Client: The target is the sulfurtransferase complex subunit TusB, from Gammaproteobacteria.

Target sequence: MMILHLINQSPFQNDNLNTCLRFIESPDSLLLIENGVYGALQKNPCCDLLQSLSKTTQIYALQPDVLARGIHEKLLPYVKQISYTDFVALSVSHHAVQSWL

Starting antibody Fv: VH: EVQLQESGPSLVKPSQTLSLTCSVTGDSRGSHEWSWIRKFPGNKLEYMGYIFISGSTDYHPSLKSRISITRDTSKNQHYLQLSSVTTEDTATYYCANNEGSYWGEGTLVTVSA VL: DIVLTQSPATLSVTPGDSVSLSCRASQSIKQYLHWYQQKSHESPRLLIKYADISMSGIPSRFSGSGSGTDFTLSINSVETEDFGMYFCQQTRSFPYTFGGGTKLEIK

Folding the sequences together gives this model.
């Protein structure tokens, strides 16, 4: 079963991303949206876990949310920024979507 | 284990369209972006372009007028078409995922009269 | 287009030697630099991504370093299976480009 994991809250404010990273497994995908895009910053509380995950799993951030926060040049290099159209395609391609609230 | 395999003709005449298929076996569901790369005689590698799961593509500017990358997700296949080929298009063609962690074996295509 | 210049073009070494391969970019590519190995009659194999992240299953004798314009692939104690071509690739700016390669060969 292939799950698209959505994180919409900053890892600087709670443990949702950290918890997600402990449960996520291949072939799942991680998508950071809204304030969750702060989890893609080069210096963040989860960067070691994210680097480990990046070896086997695609990590995405929604580009409109990144641009709105002015951080597009400060992201971890292995995080791929994607469009709304790409987000829709990813959601359709996964069996389920798991929001981490 | 994920495996990619290129297939298609090894000899193409000038001005024809080069058509290649990349077949994917094994569990590749975590890969959402597929690329075509070619290696010319003399060990020069060229990234030709990619296709994302949304159908979005991006092509090398020098190939933009002649290249098409498409996919059939029900068959786990990706396709390269390169029109109006010349002898300069003789190369070994590879398909790969975007991260570059899976590559096909490569197929040599010779463009010759 | 961003040009990657690899040097030297050929390295002749004895197994057990330690070597460094250079890749220089024509403009800053931050950490968007990847290293591939290609042995005769094989497909490229990704060794290092994003300058210094080793792929799973890659021997620890391989390591990458650098950022901006100057990058290095280091191989500590070269083994006989390491001989072949090494390519760097940038993915900072499309079109993505490769370096011309370094041939690592037995002395």
């Amino acid at each position: 079963m292939m799950i698209l994991h959505l994180i919409n809250q900053s890892p600087f404010q709670n443990d949702n991303l950290n918890t997600c990273l402990r449960f996520i497994e291949s072939p799942d995908s991680l998508l950071l949206i809204e304030n969750g895009v702060y989890g893609a910053l080069q210096k963040n509380p989860c960067c070691d876990l994210l680097q480990s995950l990046s070896k086997t799993t695609q990590i995405y951030a929604l580009q409109p949310d990144v641009l709105a926060r002015g951080i597009h040049e400060k992201l971890l290099p292995y995080v791929k920024q994607i469009s709304y159209t790409d987000f829709v395609a990813l959601s359709v391609s996964h069996h389920a979507v798991q929001s981490w609230l | 284990e994920v495996q990619l395999q290129e297939s298609g003709p090894s000899l193409v005449k000038p001005s024809q369209t080069l058509s290649l298929t990349c077949s994917v076996t094994g569990d590749s569901r975590g890969s959402h972006e597929w690329s075509w790369i070619r290696k010319f005689p003399g060990n020069k590698l060229e990234y030709m372009g990619y296709i994302f799961i949304s159908g979005s593509t991006d092509y090398h500017p020098s190939l933009k007028s002649r290249i098409s990358i498409t996919r059939d997700t029900s068959k786990n296949q990706h396709y390269l078409q390169l029109s109006s080929v010349t002898t300069e298009d003789t190369a070994t063609y590879y398909c790969a995922n975007n991260e570059g962690s899976y590559w096909g074996e490569g197929t040599l295509v010779t463009v010759s009269a | 287009d961003i040009v990657l210049t690899q040097s030297p073009a050929t390295l002749s070494v004895t197994p057990g030697d330690s070597v460094s391969l250079s890749c220089r970019a024509s403009q800053s590519i931050k950490q968007y630099l990847h290293w591939y190995q290609q042995k005769s009659h094989e497909s490229p194999r990704l060794l290092i991504k994003y300058a210094d992240i080793s792929m799973s299953g890659i021997p620890s004798r391989f390591s990458g370093s650098g950022s901006g314009t100057d990058f290095t692939l280091s191989i500590n104690s070269v083994e006989t299976e390491d001989f072949g071509m090494y390519f760097c690739q940038q993915t900072r700016s499309f079109p993505y480009t490769f370096g011309g390669g370094t041939k690592l060969e037995i002395k």

Consultant: Every structure and outcome here reflects a computed view of the interface, not a laboratory measurement.

Client: Numbering sequentially along the binder's heavy chain (HC) and light chain (LC), the first trial makes HC G30Y, HC S54H, HC S56D and LC S56T. What happens?

Consultant: This is predicted to bind far more weakly, so the starting design remains the current lead. HC S54 originally sits against target T85 and D86 and hydrogen-bonds to D86, which HC S56 grazes. The variant has no reliable pose. Histidine may crowd that spot and aspartate may repel target D86, but neither is tested alone.

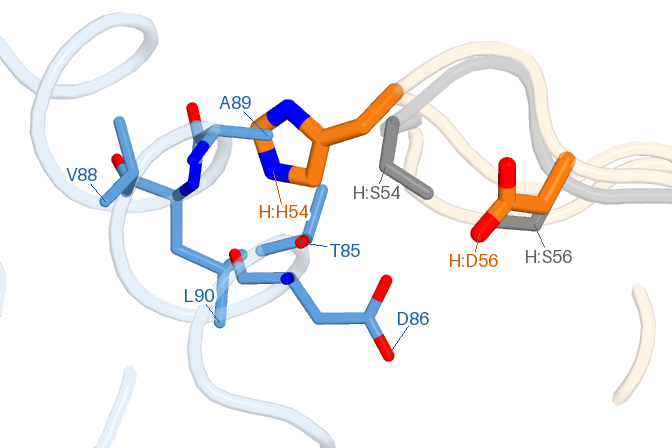
HC S54H and HC S56D overlaid on the earlier pose near target T85 and D86, with old side chains gray, new ones orange and target residues blue. In every panel, a dashed line is a polar contact in that particular model; some don't hold up in repeat predictions, and the text doesn't count them.

Client: What about HC I53T alone?

Consultant: It is expected to hurt badly. The isoleucine rests on target A89, and with threonine the binder cannot be placed confidently. A smaller, more polar side chain probably covers this nonpolar patch of helix poorly.

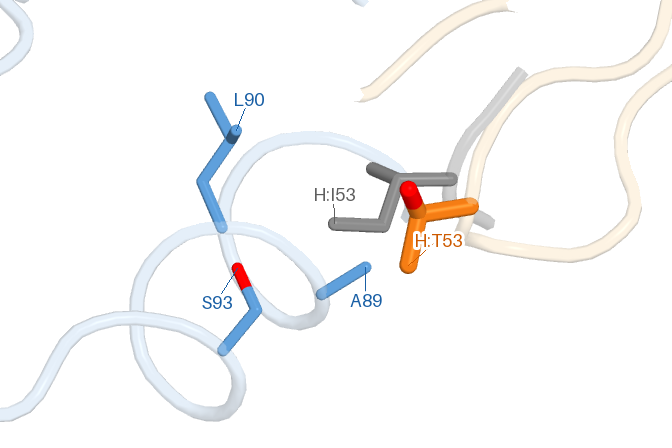
HC I53T beside target A89, L90 and S93.

Client: And HC S31I, in CDR-H1?

Consultant: That is predicted to bind far more tightly, and it becomes the current lead. Neither serine nor isoleucine touches the target consistently, but the neighbors gain contacts. HC H32 now meets target Q58 and hydrogen-bonds to target Y60, while HC E33 packs against target K80. The effect may be indirect, through the shape of the loop.

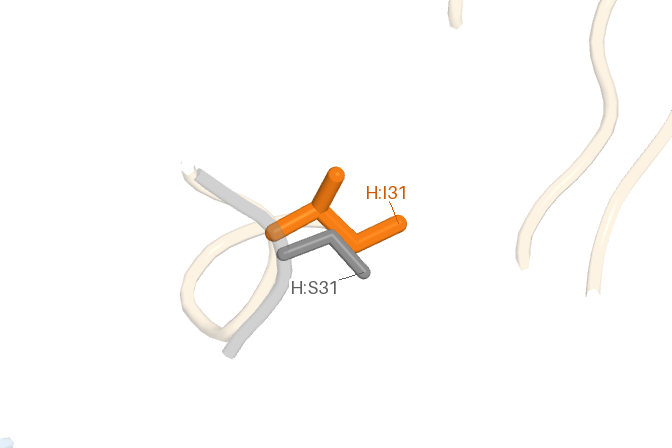
HC S31I, with no target residue near enough to draw.

Client: How do HC Y50W, LC Y32M and LC Y50R fare together?

Consultant: Predicted binding is about the same, so they are not kept. LC M32 retains target P77 and adds Y78. LC R50 stays on target Y78 but trades P77 for a hydrogen bond to target S54. Either ring at HC 50 only brushes target K80. Elsewhere, HC S56 gains a hydrogen bond to target D86, while LC K30 loses its salt bridge and hydrogen bond to target E73. Gains and losses may cancel.

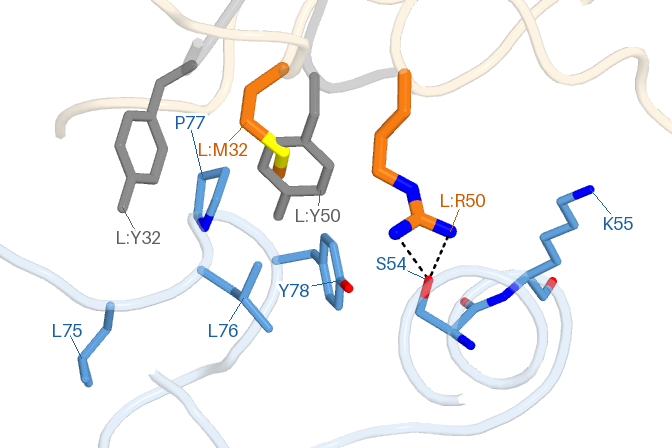
LC Y50R and LC Y32M near target S54, P77 and Y78.

Client: Suppose LC Y32M and LC Y50R come with HC E99F and LC Q31G instead.

Consultant: That set is expected to help, and all four changes enter the current lead. In CDR-H3, a glutamate that only skims target Q58 becomes a phenylalanine lying against target K55 and T56. LC G31 gives up a marginal contact with target P77, and LC M32 and LC R50 repeat their previous contacts. HC Y50 and HC S56 gain hydrogen bonds to target K80 and D86 respectively, while LC K30 moves from target E73 to P77. The new ring plausibly suits the nonpolar parts of lysine and threonine, though its contribution is not isolated.

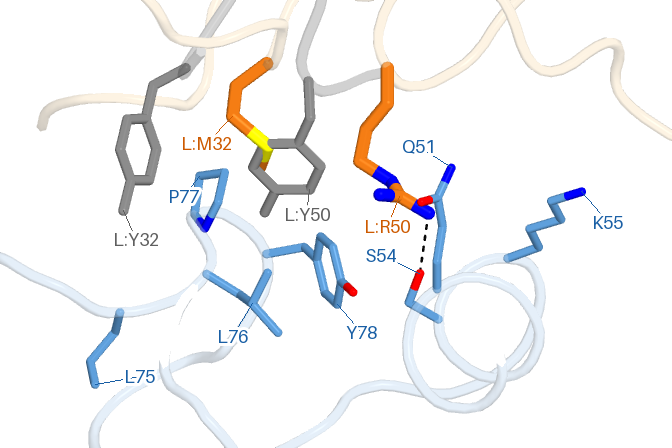
LC Y50R and LC Y32M among target S54, K55, P77 and Y78.

Client: Next are HC H32A, HC F52W, LC M32A and LC R50Y.

Consultant: The prediction is much weaker binding, with no dependable pose. In the current lead, HC H32 hydrogen-bonds to target Y60 and touches L90, while HC F52 nestles among target Y60, K80, D86 and L90. The alanines may leave gaps and tryptophan may be too large, but the blame cannot be divided.

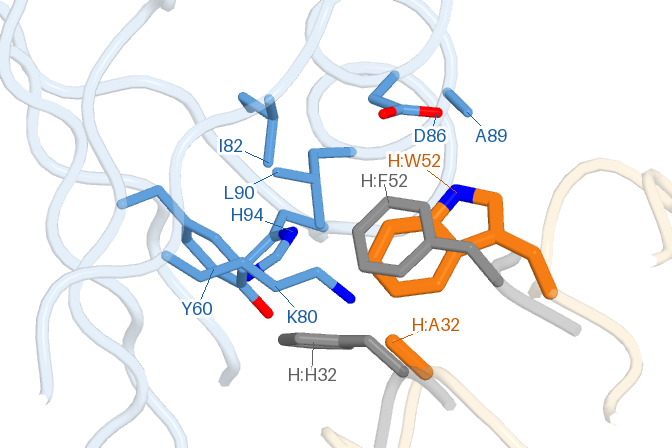
HC F52W and HC H32A near target Y60, K80, D86 and L90.

Client: What do HC Y50L, HC S56H and LC I53V do?

Consultant: They are expected to hurt severely, and no clear pose emerges. Leucine cannot reproduce the tyrosine's hydrogen bond to target K80, histidine may not fit where serine bonds to target D86, and valine shortens the side chain resting on target K55. Any of these could contribute.

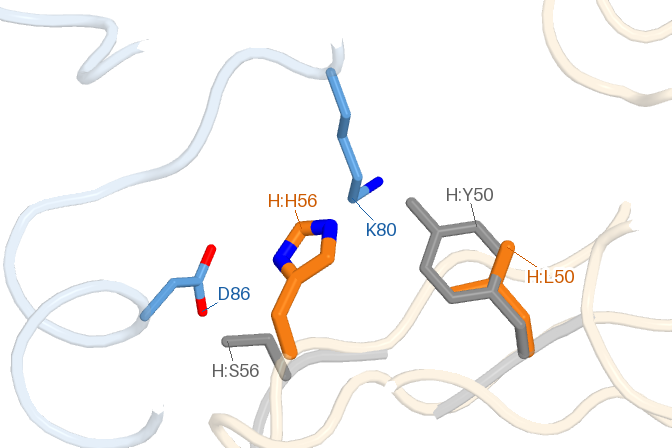
HC S56H and HC Y50L overlaid on the earlier pose beside target K80 and D86.

Client: How about HC F52H, HC I53Q and LC R50N?

Consultant: This variant is predicted to bind far more weakly, and its placement is uncertain. HC F52 and HC I53 both cover target L90, so making them polar probably weakens a shared hydrophobic patch. Asparagine may also fall short of target S54, which LC R50 reaches.

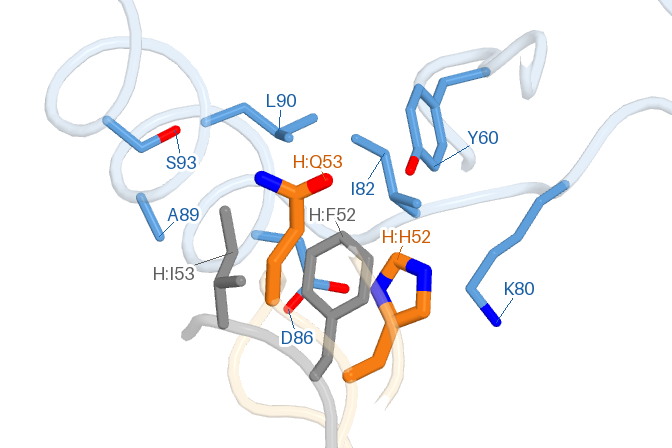
HC F52H and HC I53Q overlaid on the earlier pose near target Y60, A89 and L90.

Client: And HC F52R, HC S56Y, LC R50K and LC I53V?

Consultant: Much weaker binding is expected, again without a trustworthy pose. Arginine would bring a positive charge beside target K80, and tyrosine would add bulk where serine bonds to target D86. Both are plausible causes, although the milder LC changes cannot be cleared.

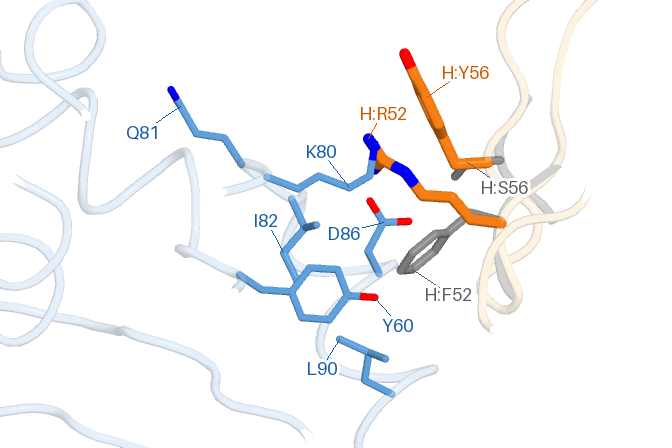
HC F52R and HC S56Y overlaid on the earlier pose near target Y60, K80 and D86.

Client: What does HC S54G do by itself?

Consultant: It is expected to hurt. Glycine still hydrogen-bonds to target D86 through its backbone, but serine's packing against target T85 and D86 disappears, as does that of HC E33 against target K80. New contacts, including HC F52 with target I82, apparently do not compensate. The small side chain seems useful for filling space against the helix.

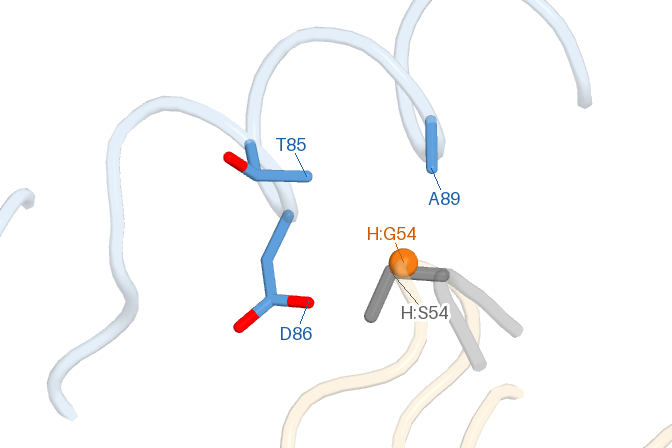
HC S54G beside target T85, D86 and A89.

Client: And HC S56A by itself?

Consultant: Binding is predicted to be far weaker. Removing the hydroxyl removes the hydrogen bond to target D86, and the binder shifts. HC Y50 loses its hydrogen bond to target K80, HC E33 its packing on that lysine, and HC S54 its contact with target T85. This suggests that the hydroxyl helps hold the current lead in position.

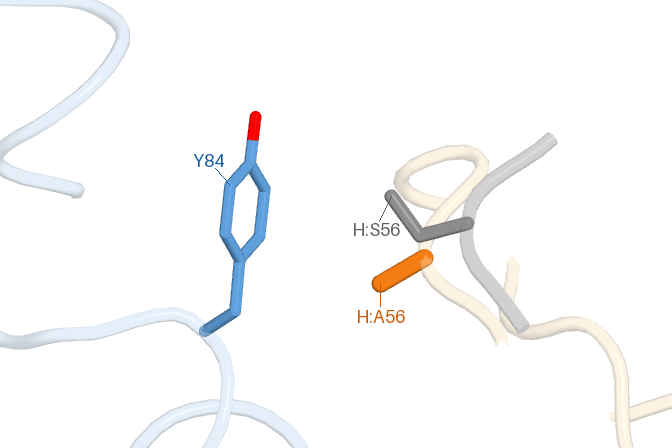
HC S56A near target Y84, with the old binder overlaid on the new pose.

Client: What follows from HC R29Y, HC Y50Q, HC S54P and LC K30Q?

Consultant: Together they are expected to hurt greatly, leaving no convincing pose. All four replace contacting residues: HC R29 on target M2 and P27, HC Y50 on target K80, HC S54 on target T85 and D86, and LC K30 on target P77. Proline is one suspect, since it cannot donate a hydrogen bond and restricts the backbone.

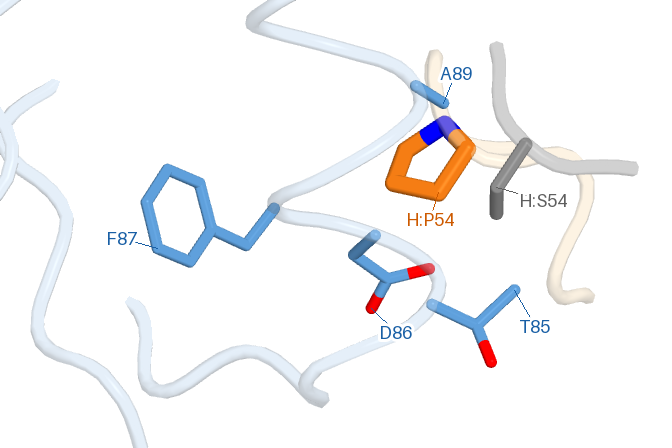
HC S54P overlaid on the earlier pose beside target T85, D86 and A89.

Client: Consider HC E33D, LC K30N and LC R50L.

Consultant: That design is predicted to bind much more weakly, and its pose is unresolved. Aspartate keeps the charge of HC E33 but may be too short for the salt bridge to target K80. Leucine cannot make arginine's hydrogen bond to target S54, and asparagine may cover target P77 less well. The trial does not separate these effects.

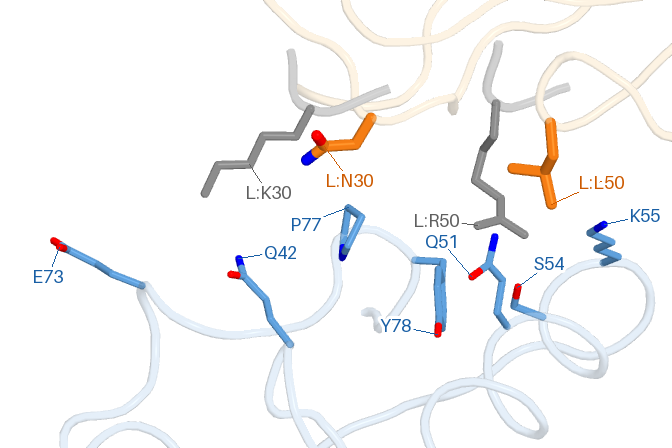
LC R50L and LC K30N near target S54, E73, P77 and Y78.

Client: What about HC F52Y, LC R50E and LC I53L?

Consultant: These are expected to hurt heavily, with no reliable placement. Tyrosine adds a hydroxyl where phenylalanine is already surrounded by target residues, glutamate reverses the charge beside target S54 and Y78, and leucine reshapes the contact with target K55. Because they come together, tyrosine alone is not ruled out.

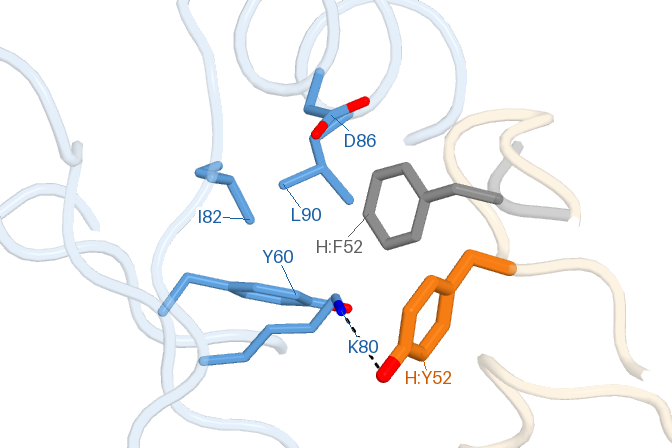
HC F52Y among target Y60, K80, I82, D86 and L90.

Client: How do HC Y50W, HC D58N and HC N98D turn out?

Consultant: The variant is predicted to bind more tightly, and all three changes join the current lead. The contacts do not explain why. Tryptophan gives up the hydrogen bond to target K80 and only grazes it, while HC E33 loses its packing there but keeps the salt bridge. Before and after, HC 58 has no consistent contact and HC 98 only skims target Q58.

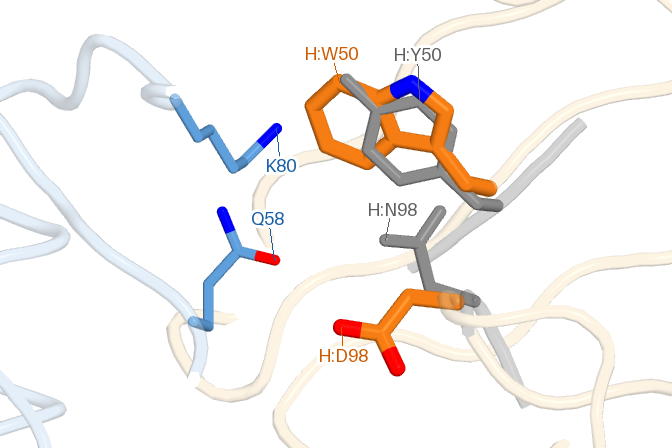
HC Y50W and HC N98D near target Q58 and K80.

Client: What happens with HC R29W, HC S54R and HC F99P?

Consultant: Far weaker binding is predicted, and no pose is dependable. Arginine may be too bulky for the serine's place against target T85 and D86. Proline removes the ring resting on target T56 and could bend CDR-H3, while tryptophan may disturb the contact with target M2 and P27.

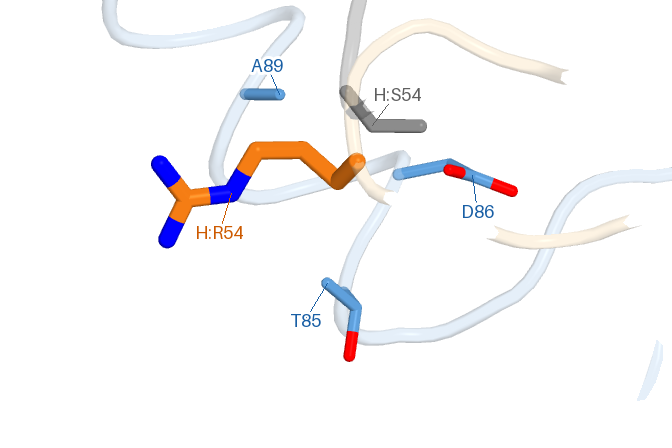
HC S54R beside target T85, D86 and A89.

Client: And HC F52H alone?

Consultant: It is expected to hurt sharply. Replacing the phenylalanine between target Y60, K80, D86 and L90 is enough to leave the binder without a clear pose. Histidine is also aromatic, but smaller and more polar, so the site seems to need more than simply a flat ring.

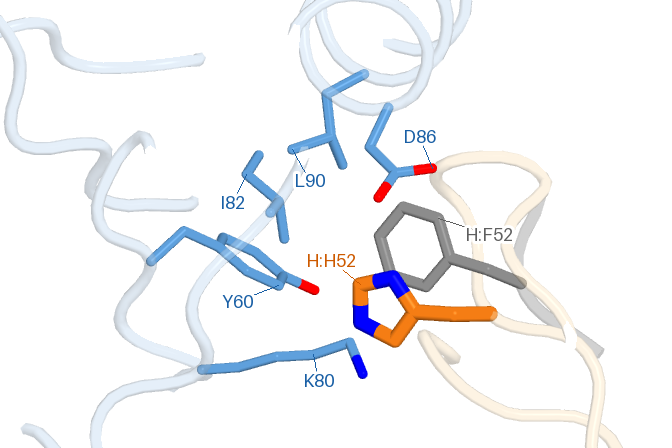
HC F52H overlaid on the earlier pose among target Y60, K80, D86 and L90.

Client: Which design comes out best overall?

Consultant: The one carrying HC S31I, HC Y50W, HC D58N, HC N98D, HC E99F, LC Q31G, LC Y32M and LC Y50R. It is predicted to bind far more tightly than the start, with a confidently modelled interface.

Final design: VH: EVQLQESGPSLVKPSQTLSLTCSVTGDSRGIHEWSWIRKFPGNKLEYMGWIFISGSTNYHPSLKSRISITRDTSKNQHYLQLSSVTTEDTATYYCANDFGSYWGEGTLVTVSA VL: DIVLTQSPATLSVTPGDSVSLSCRASQSIKGMLHWYQQKSHESPRLLIKRADISMSGIPSRFSGSGSGTDFTLSINSVETEDFGMYFCQQTRSFPYTFGGGTKLEIK

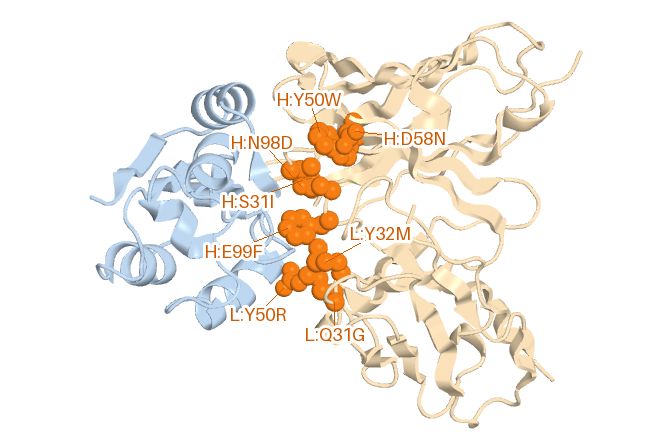
The whole final complex, with the target pale blue, the binder pale orange and side chains that differ from the start as orange spheres.

Client: So what does this target want from a binder?

Consultant: The predictions speak most clearly about CDR-H2, where changes are tested singly. They favor phenylalanine at HC 52, between target Y60, K80, D86 and L90, and a hydrophobic isoleucine at HC 53, over target A89 and L90. At HC 54 and HC 56 they favor small serines that hydrogen-bond to target D86.

Around that core, the favored design keeps HC H32 bonded to target Y60, HC E33 salt-bridged to target K80 and HC R29 against target M2 and P27. It sets HC F99 on target T56, LC K30 and LC M32 on the target's P77 loop, LC R50 by target S54 and Y78, and LC I53 on target K55. These preferences are less certain because they rest on grouped changes. Isoleucine at HC 31 is strongly favored despite making no steady contact, so positions beside the interface deserve attention too.

The predictions argue against making HC 52 or HC 53 more polar and against stripping the hydroxyl from HC 54 or HC 56. More tentatively, they also disfavor bulky side chains at those two serines, proline at HC 54 and a shorter acid at HC 33.